Mutations in a minibinder against a Bacteroidota acylphosphatase-like protein

The starting design was a 64-residue minibinder that laid two helices against an acylphosphatase-like domain-containing protein from unclassified Bacteroidota. All structures and binding effects described here were computed, and none was measured.

Target sequence, possibly a single domain of the protein: MKKHLNIYIEGELNNTDFNFYSQTGAYKFDIHAVYKNGDSVHVDLEAEGNEEDLNSYVEYLKTGPLRKHINLFRVEEDKFIGIDGFMSLKVHKDEFTFKQKVQNLFKKKLSK

Starting binder sequence: PKTRHEIIADRFAEIMAGIGYELQLVLNEVRDDDEYSDEQKQAAEEARKAFHRDTRKTYKLLKQ

On the binder's first helix, Asp10 formed a salt bridge with target Lys28, and Ala13 and Ala17 lay against the target helix carrying Phe20, Gln23 and Tyr27. Further along, binder Gln24 and Asn28 met a target strand at Met87 and Ser88. From the second helix, binder Arg48, His52, Arg56 and Tyr59 spanned the target surface from Asp84 across Tyr27 and Asp30 to Lys28. Each candidate was made from, and compared with, the current lead, which at first was this design.

1. Q24D was predicted to be neutral and was not kept. Gln24, on the binder's first helix, had packed against target Met87, whereas the shorter, negatively charged aspartate only grazed target Phe86, Met87 and Ser88. The packing that was lost apparently contributed little in the starting design.

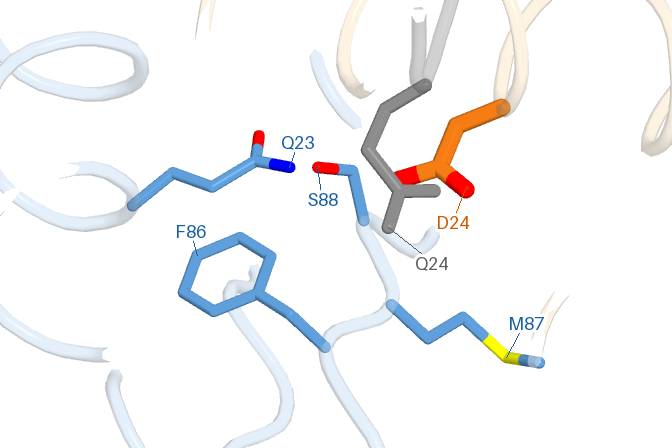
Q24D beside target Gln23, Phe86, Met87 and Ser88, with the old side chain in gray, the new one in orange and target residues in blue. In every panel, a dashed line is a polar contact in that particular model; the discussion ignores those that don't recur across predictions.

2. R48L left the binder about as likely to bind, by the model, and the current lead stood. Arg48, on the second helix, had hydrogen-bonded to the backbone of target Asp84 and rested against target Met87. Leucine has no side-chain hydrogen-bond donor and made no lasting contact with the target, so this version of the interface seemed able to do without the arginine.

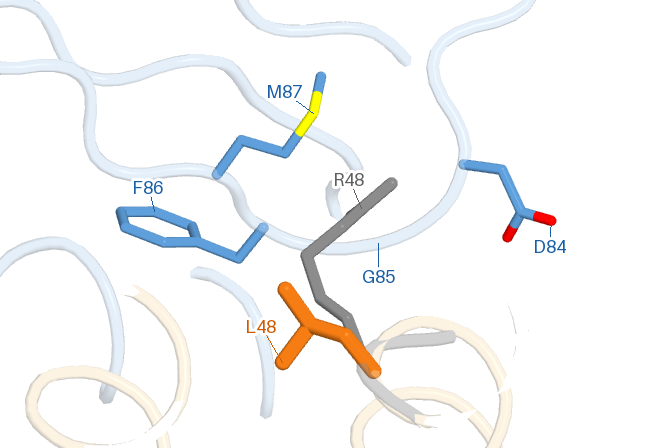
R48L with target Asp84, Gly85, Phe86 and Met87.

3. For Y59F, the prediction was essentially unchanged, so the tyrosine stayed. Binder Tyr59, late in the second helix, had lain against target Lys28. Phenylalanine kept that contact and also touched target Tyr27. The two side chains differ only by a hydroxyl, which suggests that the ring did the useful work here.

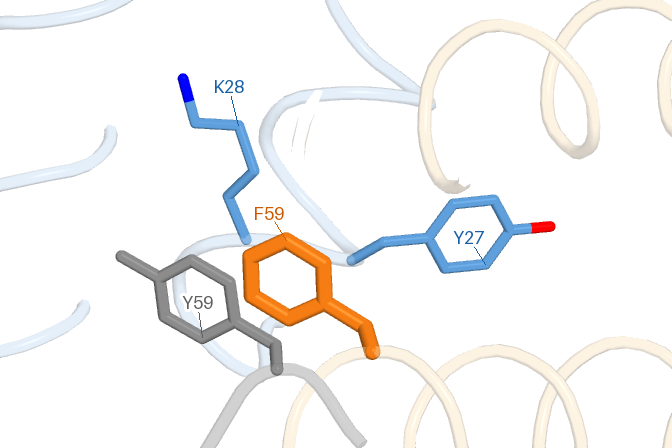
Y59F next to target Tyr27 and Lys28.

4. Y59W was predicted to be deleterious and was dropped. Where tyrosine had packed on target Lys28, the tryptophan variant could not be placed on the target with confidence, leaving no reliable contacts to compare. Since phenylalanine was tolerated, one possibility is that this site accommodated a single ring but not the larger indole.

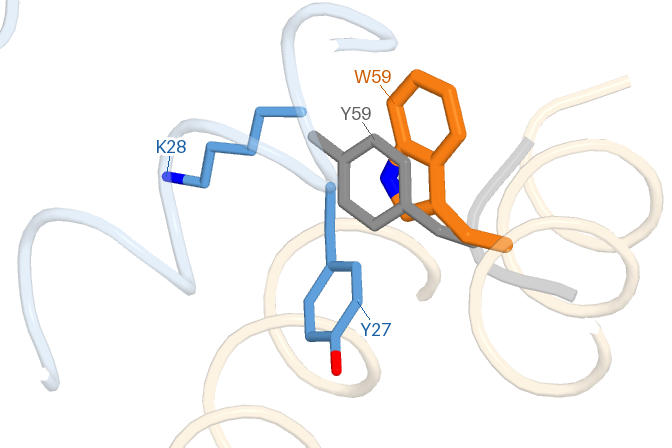
Y59W with target Tyr27 and Lys28.

5. R48N came out neutral in the prediction and was not carried forward. Asparagine, much shorter than arginine, gave up the hydrogen bond to the target Asp84 backbone and the packing on target Met87, and merely brushed target Phe86. Elsewhere, binder Arg53 gained a salt bridge with target Asp84, while binder His52 stopped packing on target Tyr27. These shifts may have offset one another, although leucine had been tolerated without any such exchange.

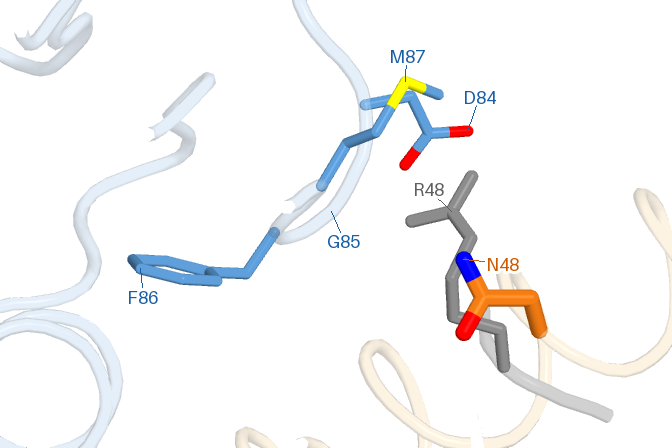
R48N alongside target Asp84, Gly85, Phe86 and Met87.

6. G18P made the design more likely to bind, by the model, and this candidate became the current lead. Gly18, in the binder's first helix, had scarcely reached target Phe20. Proline packed against that aromatic side chain, and binder Tyr21 gained contact with target Ser88. Proline often disrupts a helix, but here its nonpolar ring plausibly supplied a surface for the phenylalanine, and its constrained backbone may have helped position the next turn.

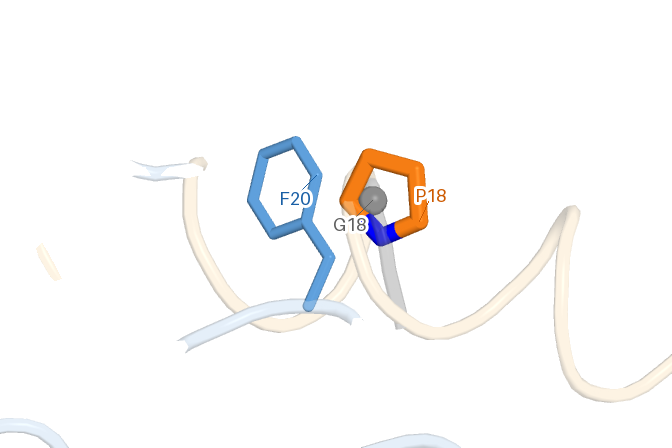
G18P and target Phe20.

7. Together, I8T and P18G were predicted to be deleterious, and neither was retained. Binder position 8 had no consistent target contact as isoleucine or threonine. Glycine at 18 again hardly touched target Phe20. Binder Tyr21 lost its packing on target Ser88 and binder Tyr59 its packing on target Tyr27, though binder Ala17 gained target Thr24. The result agreed with the preference for proline in candidate 6, but any separate effect of I8T could not be resolved.

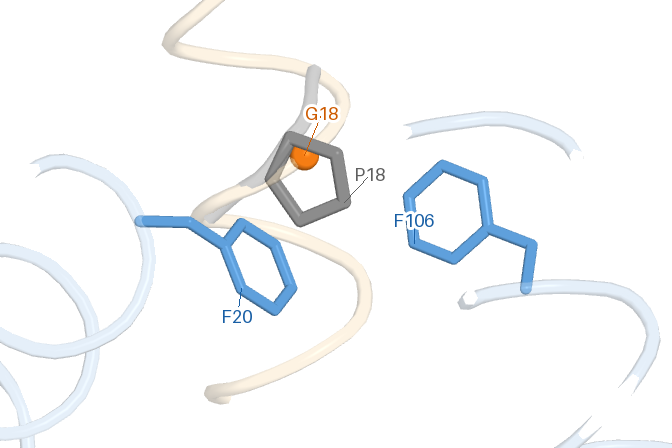
P18G with target Phe20 and Phe106, the old binder superimposed on the new pose.

8. The pair F12Y and D54N was predicted to be beneficial, giving a new current lead. Neither position, one on each binder helix, made steady contact with the target before or after. The first mutation added a hydroxyl and the second removed a negative charge. Binder His52 exchanged its hydrogen bonds to target Tyr27 and the Phe86 backbone for one to the target Ile31 backbone. The backbone of binder Ala17 gained a hydrogen bond to target Gln23, and binder Arg56 lost one to target His32. These contacts did not clearly explain the gain, and neither mutation could be credited alone.

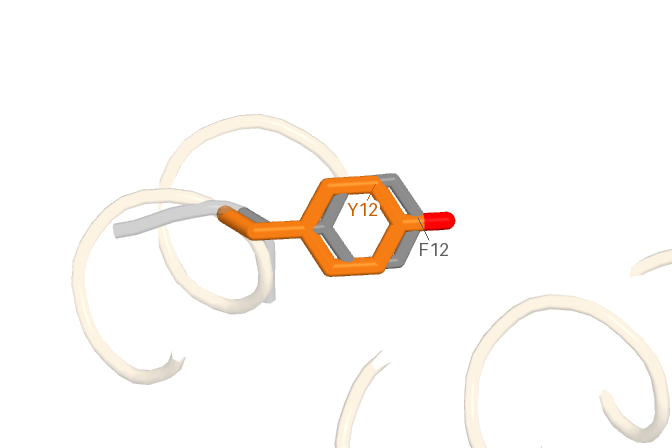
F12Y, with no target residue near enough to be drawn.

9. With A13G and M16L, the binder was much less likely to bind, by the model, and both were discarded. Ala13 and Met16, about a turn apart on the first helix, had both packed on target Tyr27. Glycine only skimmed target Thr24 and Tyr27, and leucine made no stable contact. Binder His52 and Arg56 also stopped packing on that tyrosine, although His52 recovered its earlier hydrogen bonds. Loss of nonpolar cover over target Tyr27 was a likely cause, and glycine may also have loosened the helix, but the two mutations were not tested separately.

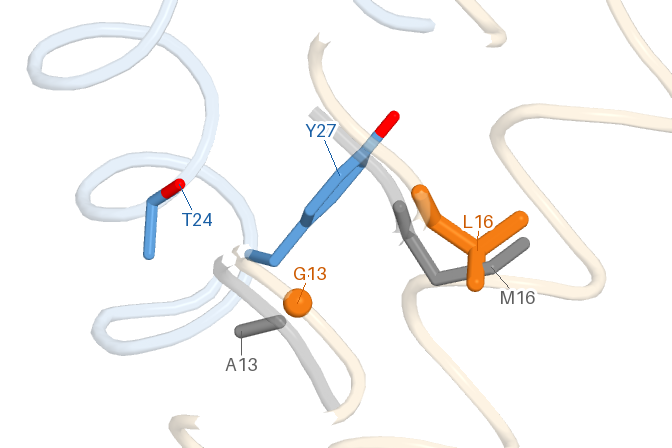
A13G and M16L near target Thr24 and Tyr27.

10. H52W was predicted to be beneficial and was taken into the current lead. His52, on the binder's second helix, had packed on target Tyr27 and Gly85 and hydrogen-bonded to the target Ile31 backbone. Tryptophan gave up that bond but extended the packing to target Asp30, His32 and Phe86. Its broad indole probably filled the space between the target's helix and strands more fully. Binder Gln24 also gained a hydrogen bond to target Gln23 and packing on target Phe86, and binder Tyr21 reached target Thr16. Among the losses was the salt bridge from binder Lys60 to target Asp30.

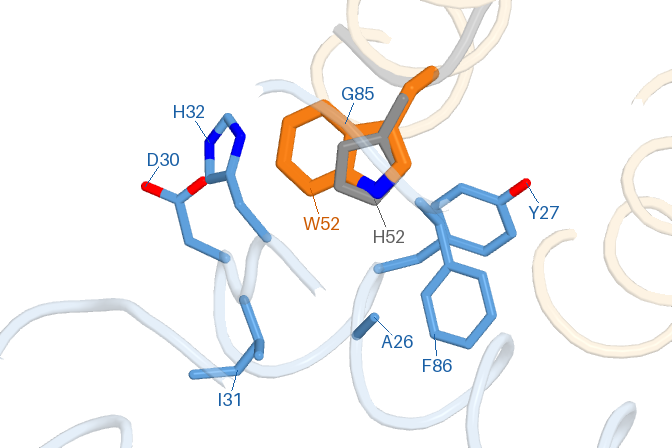
H52W among target Ala26, Tyr27, Asp30, Ile31, His32, Gly85 and Phe86.

11. A13V made no appreciable difference to predicted binding, and alanine remained. Valine packed on target Tyr27 as alanine had, while binder Ala17 lost contact with target Gln23. There appeared to be room for a slightly larger nonpolar side chain, but nothing to gain from it.

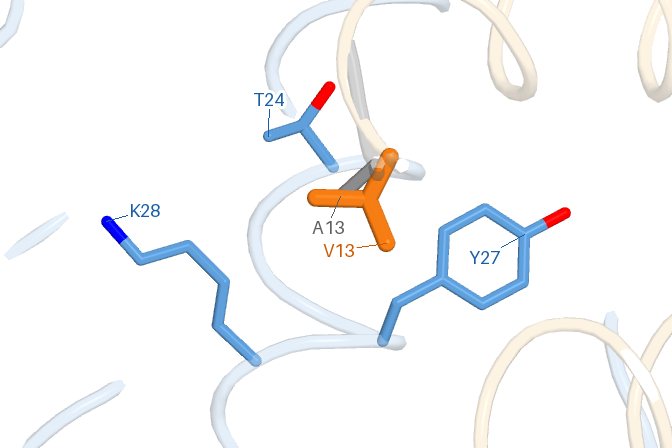
A13V beside target Thr24, Tyr27 and Lys28.

12. D10R was predicted to be strongly deleterious and was set aside. Binder Asp10 had both packed against target Lys28 and formed a salt bridge with it. With arginine, no trustworthy arrangement of the complex emerged. Reversing the charge presumably replaced attraction with repulsion, at a spot where binder Lys2 already put a positive charge near the same target lysine.

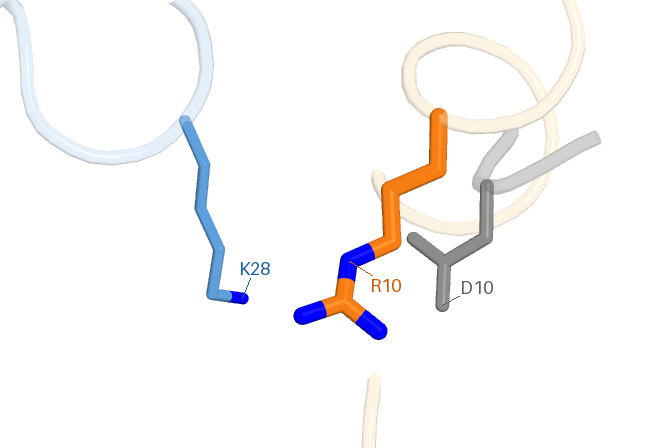
D10R and target Lys28.

13. By the model, P18A was less likely to bind than the current lead, so proline was kept. Alanine still packed on target Phe20, but binder Tyr21 lost target Ser88, as it had with glycine at 18. New contacts from binder Ala17 to target Thr24 and from binder Gln24 to the target Ser88 backbone evidently did not compensate. Touching the phenylalanine therefore seemed insufficient, and proline may also have mattered for the local shape of the helix.

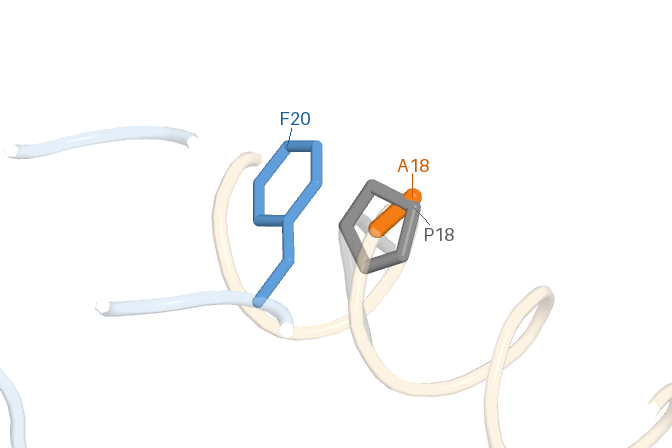
P18A next to target Phe20.

14. The prediction for Q24N was deleterious, and it was not adopted. By this stage, binder Gln24 hydrogen-bonded to target Gln23, Ser88 and the Phe86 backbone, and packed on Phe86 and Ser88. Asparagine, one methylene shorter, bonded to the backbone of target Phe86 and Ser88 but no longer to Gln23. Binder Arg48 also lost its hydrogen bonds to the target Asp84 and Phe86 backbone. Glutamine's length probably let it bridge the target's helix and strand, a role it had not had when the similarly short aspartate was tolerated.

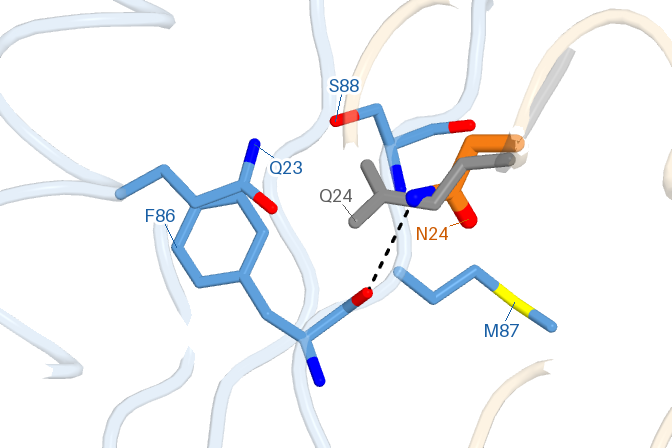
Q24N with target Gln23, Phe86, Met87 and Ser88.

15. R48H left the design far less likely to bind, by the model, and arginine stayed. Binder Arg48 had been hydrogen-bonding to the backbone of target Asp84 and Phe86 and packing on target Met87. Histidine made only glancing contact with the last two. Binder Gln24 lost its bonds to target Gln23 and the Phe86 backbone, and binder Tyr21 came off target Ser88. Because leucine and asparagine had been neutral in the starting design, the arginine may have become important only as the surrounding network formed, though a penalty specific to histidine could not be excluded.

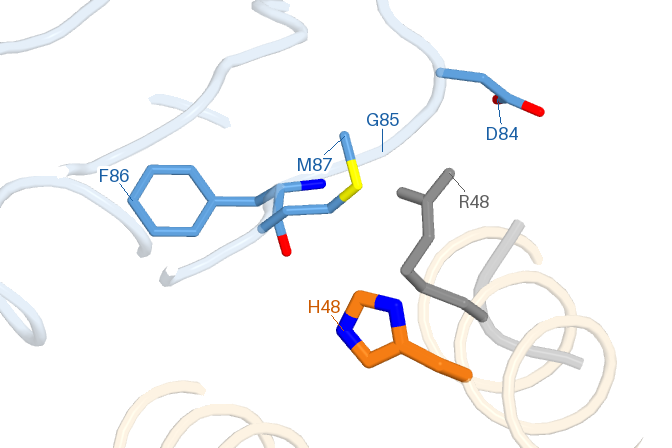
R48H near target Asp84, Gly85, Phe86 and Met87.

16. A13L was predicted to be markedly deleterious and was rejected. Leucine touched more of the target than alanine had, packing on Thr24 and Lys28 as well as Tyr27. Further along the binder helix, however, Ala17 lost target Phe20, Tyr21 lost target Thr16, and Gln24 lost its hydrogen bond to target Gln23. Given that valine was tolerated, the longer leucine may have wedged the binder and target helices apart, costing more than the new contacts returned.

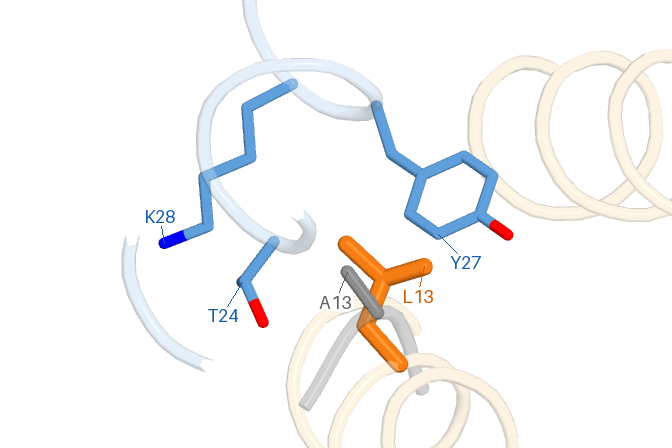
A13L beside target Thr24, Tyr27 and Lys28.

The best design overall was candidate 10, which carried F12Y, G18P, H52W and D54N. It was far more likely to bind than the starting design, by the model, and its interface was predicted with confidence.

Final binder sequence: PKTRHEIIADRYAEIMAPIGYELQLVLNEVRDDDEYSDEQKQAAEEARKAFWRNTRKTYKLLKQ

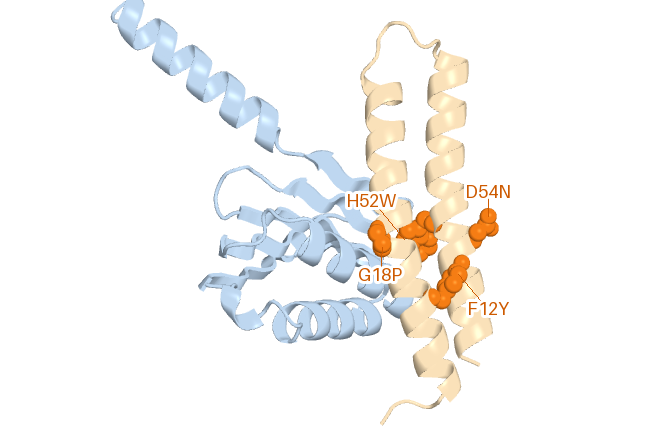
The whole final complex, with the target in pale blue, the binder in pale orange and the side chains that differ from the start as orange spheres.

Against this target, the predictions favored close nonpolar packing along the helix bearing Phe20 and Tyr27. That meant alanine or valine at binder position 13, proline at 18 against target Phe20, and a large aromatic, tryptophan, at 52 between target Tyr27, His32 and Phe86. At target Lys28, they favored an acidic partner at binder position 10 and a single aromatic ring at 59. Once the other gains were in place, the long polar side chains of binder Gln24 and Arg48 were preferred for reaching target Gln23 and the backbone around Asp84 and Phe86. Binder Tyr12 and Asn54 were favored as a pair, without direct target contact.

The predictions argued against a positive charge at binder position 10, leucine at 13, glycine at 13 combined with leucine at 16, glycine or alanine at 18, and tryptophan at 59. In the developed interface, they also disfavored asparagine at 24 and histidine at 48, even though both positions had tolerated shorter side chains at the start.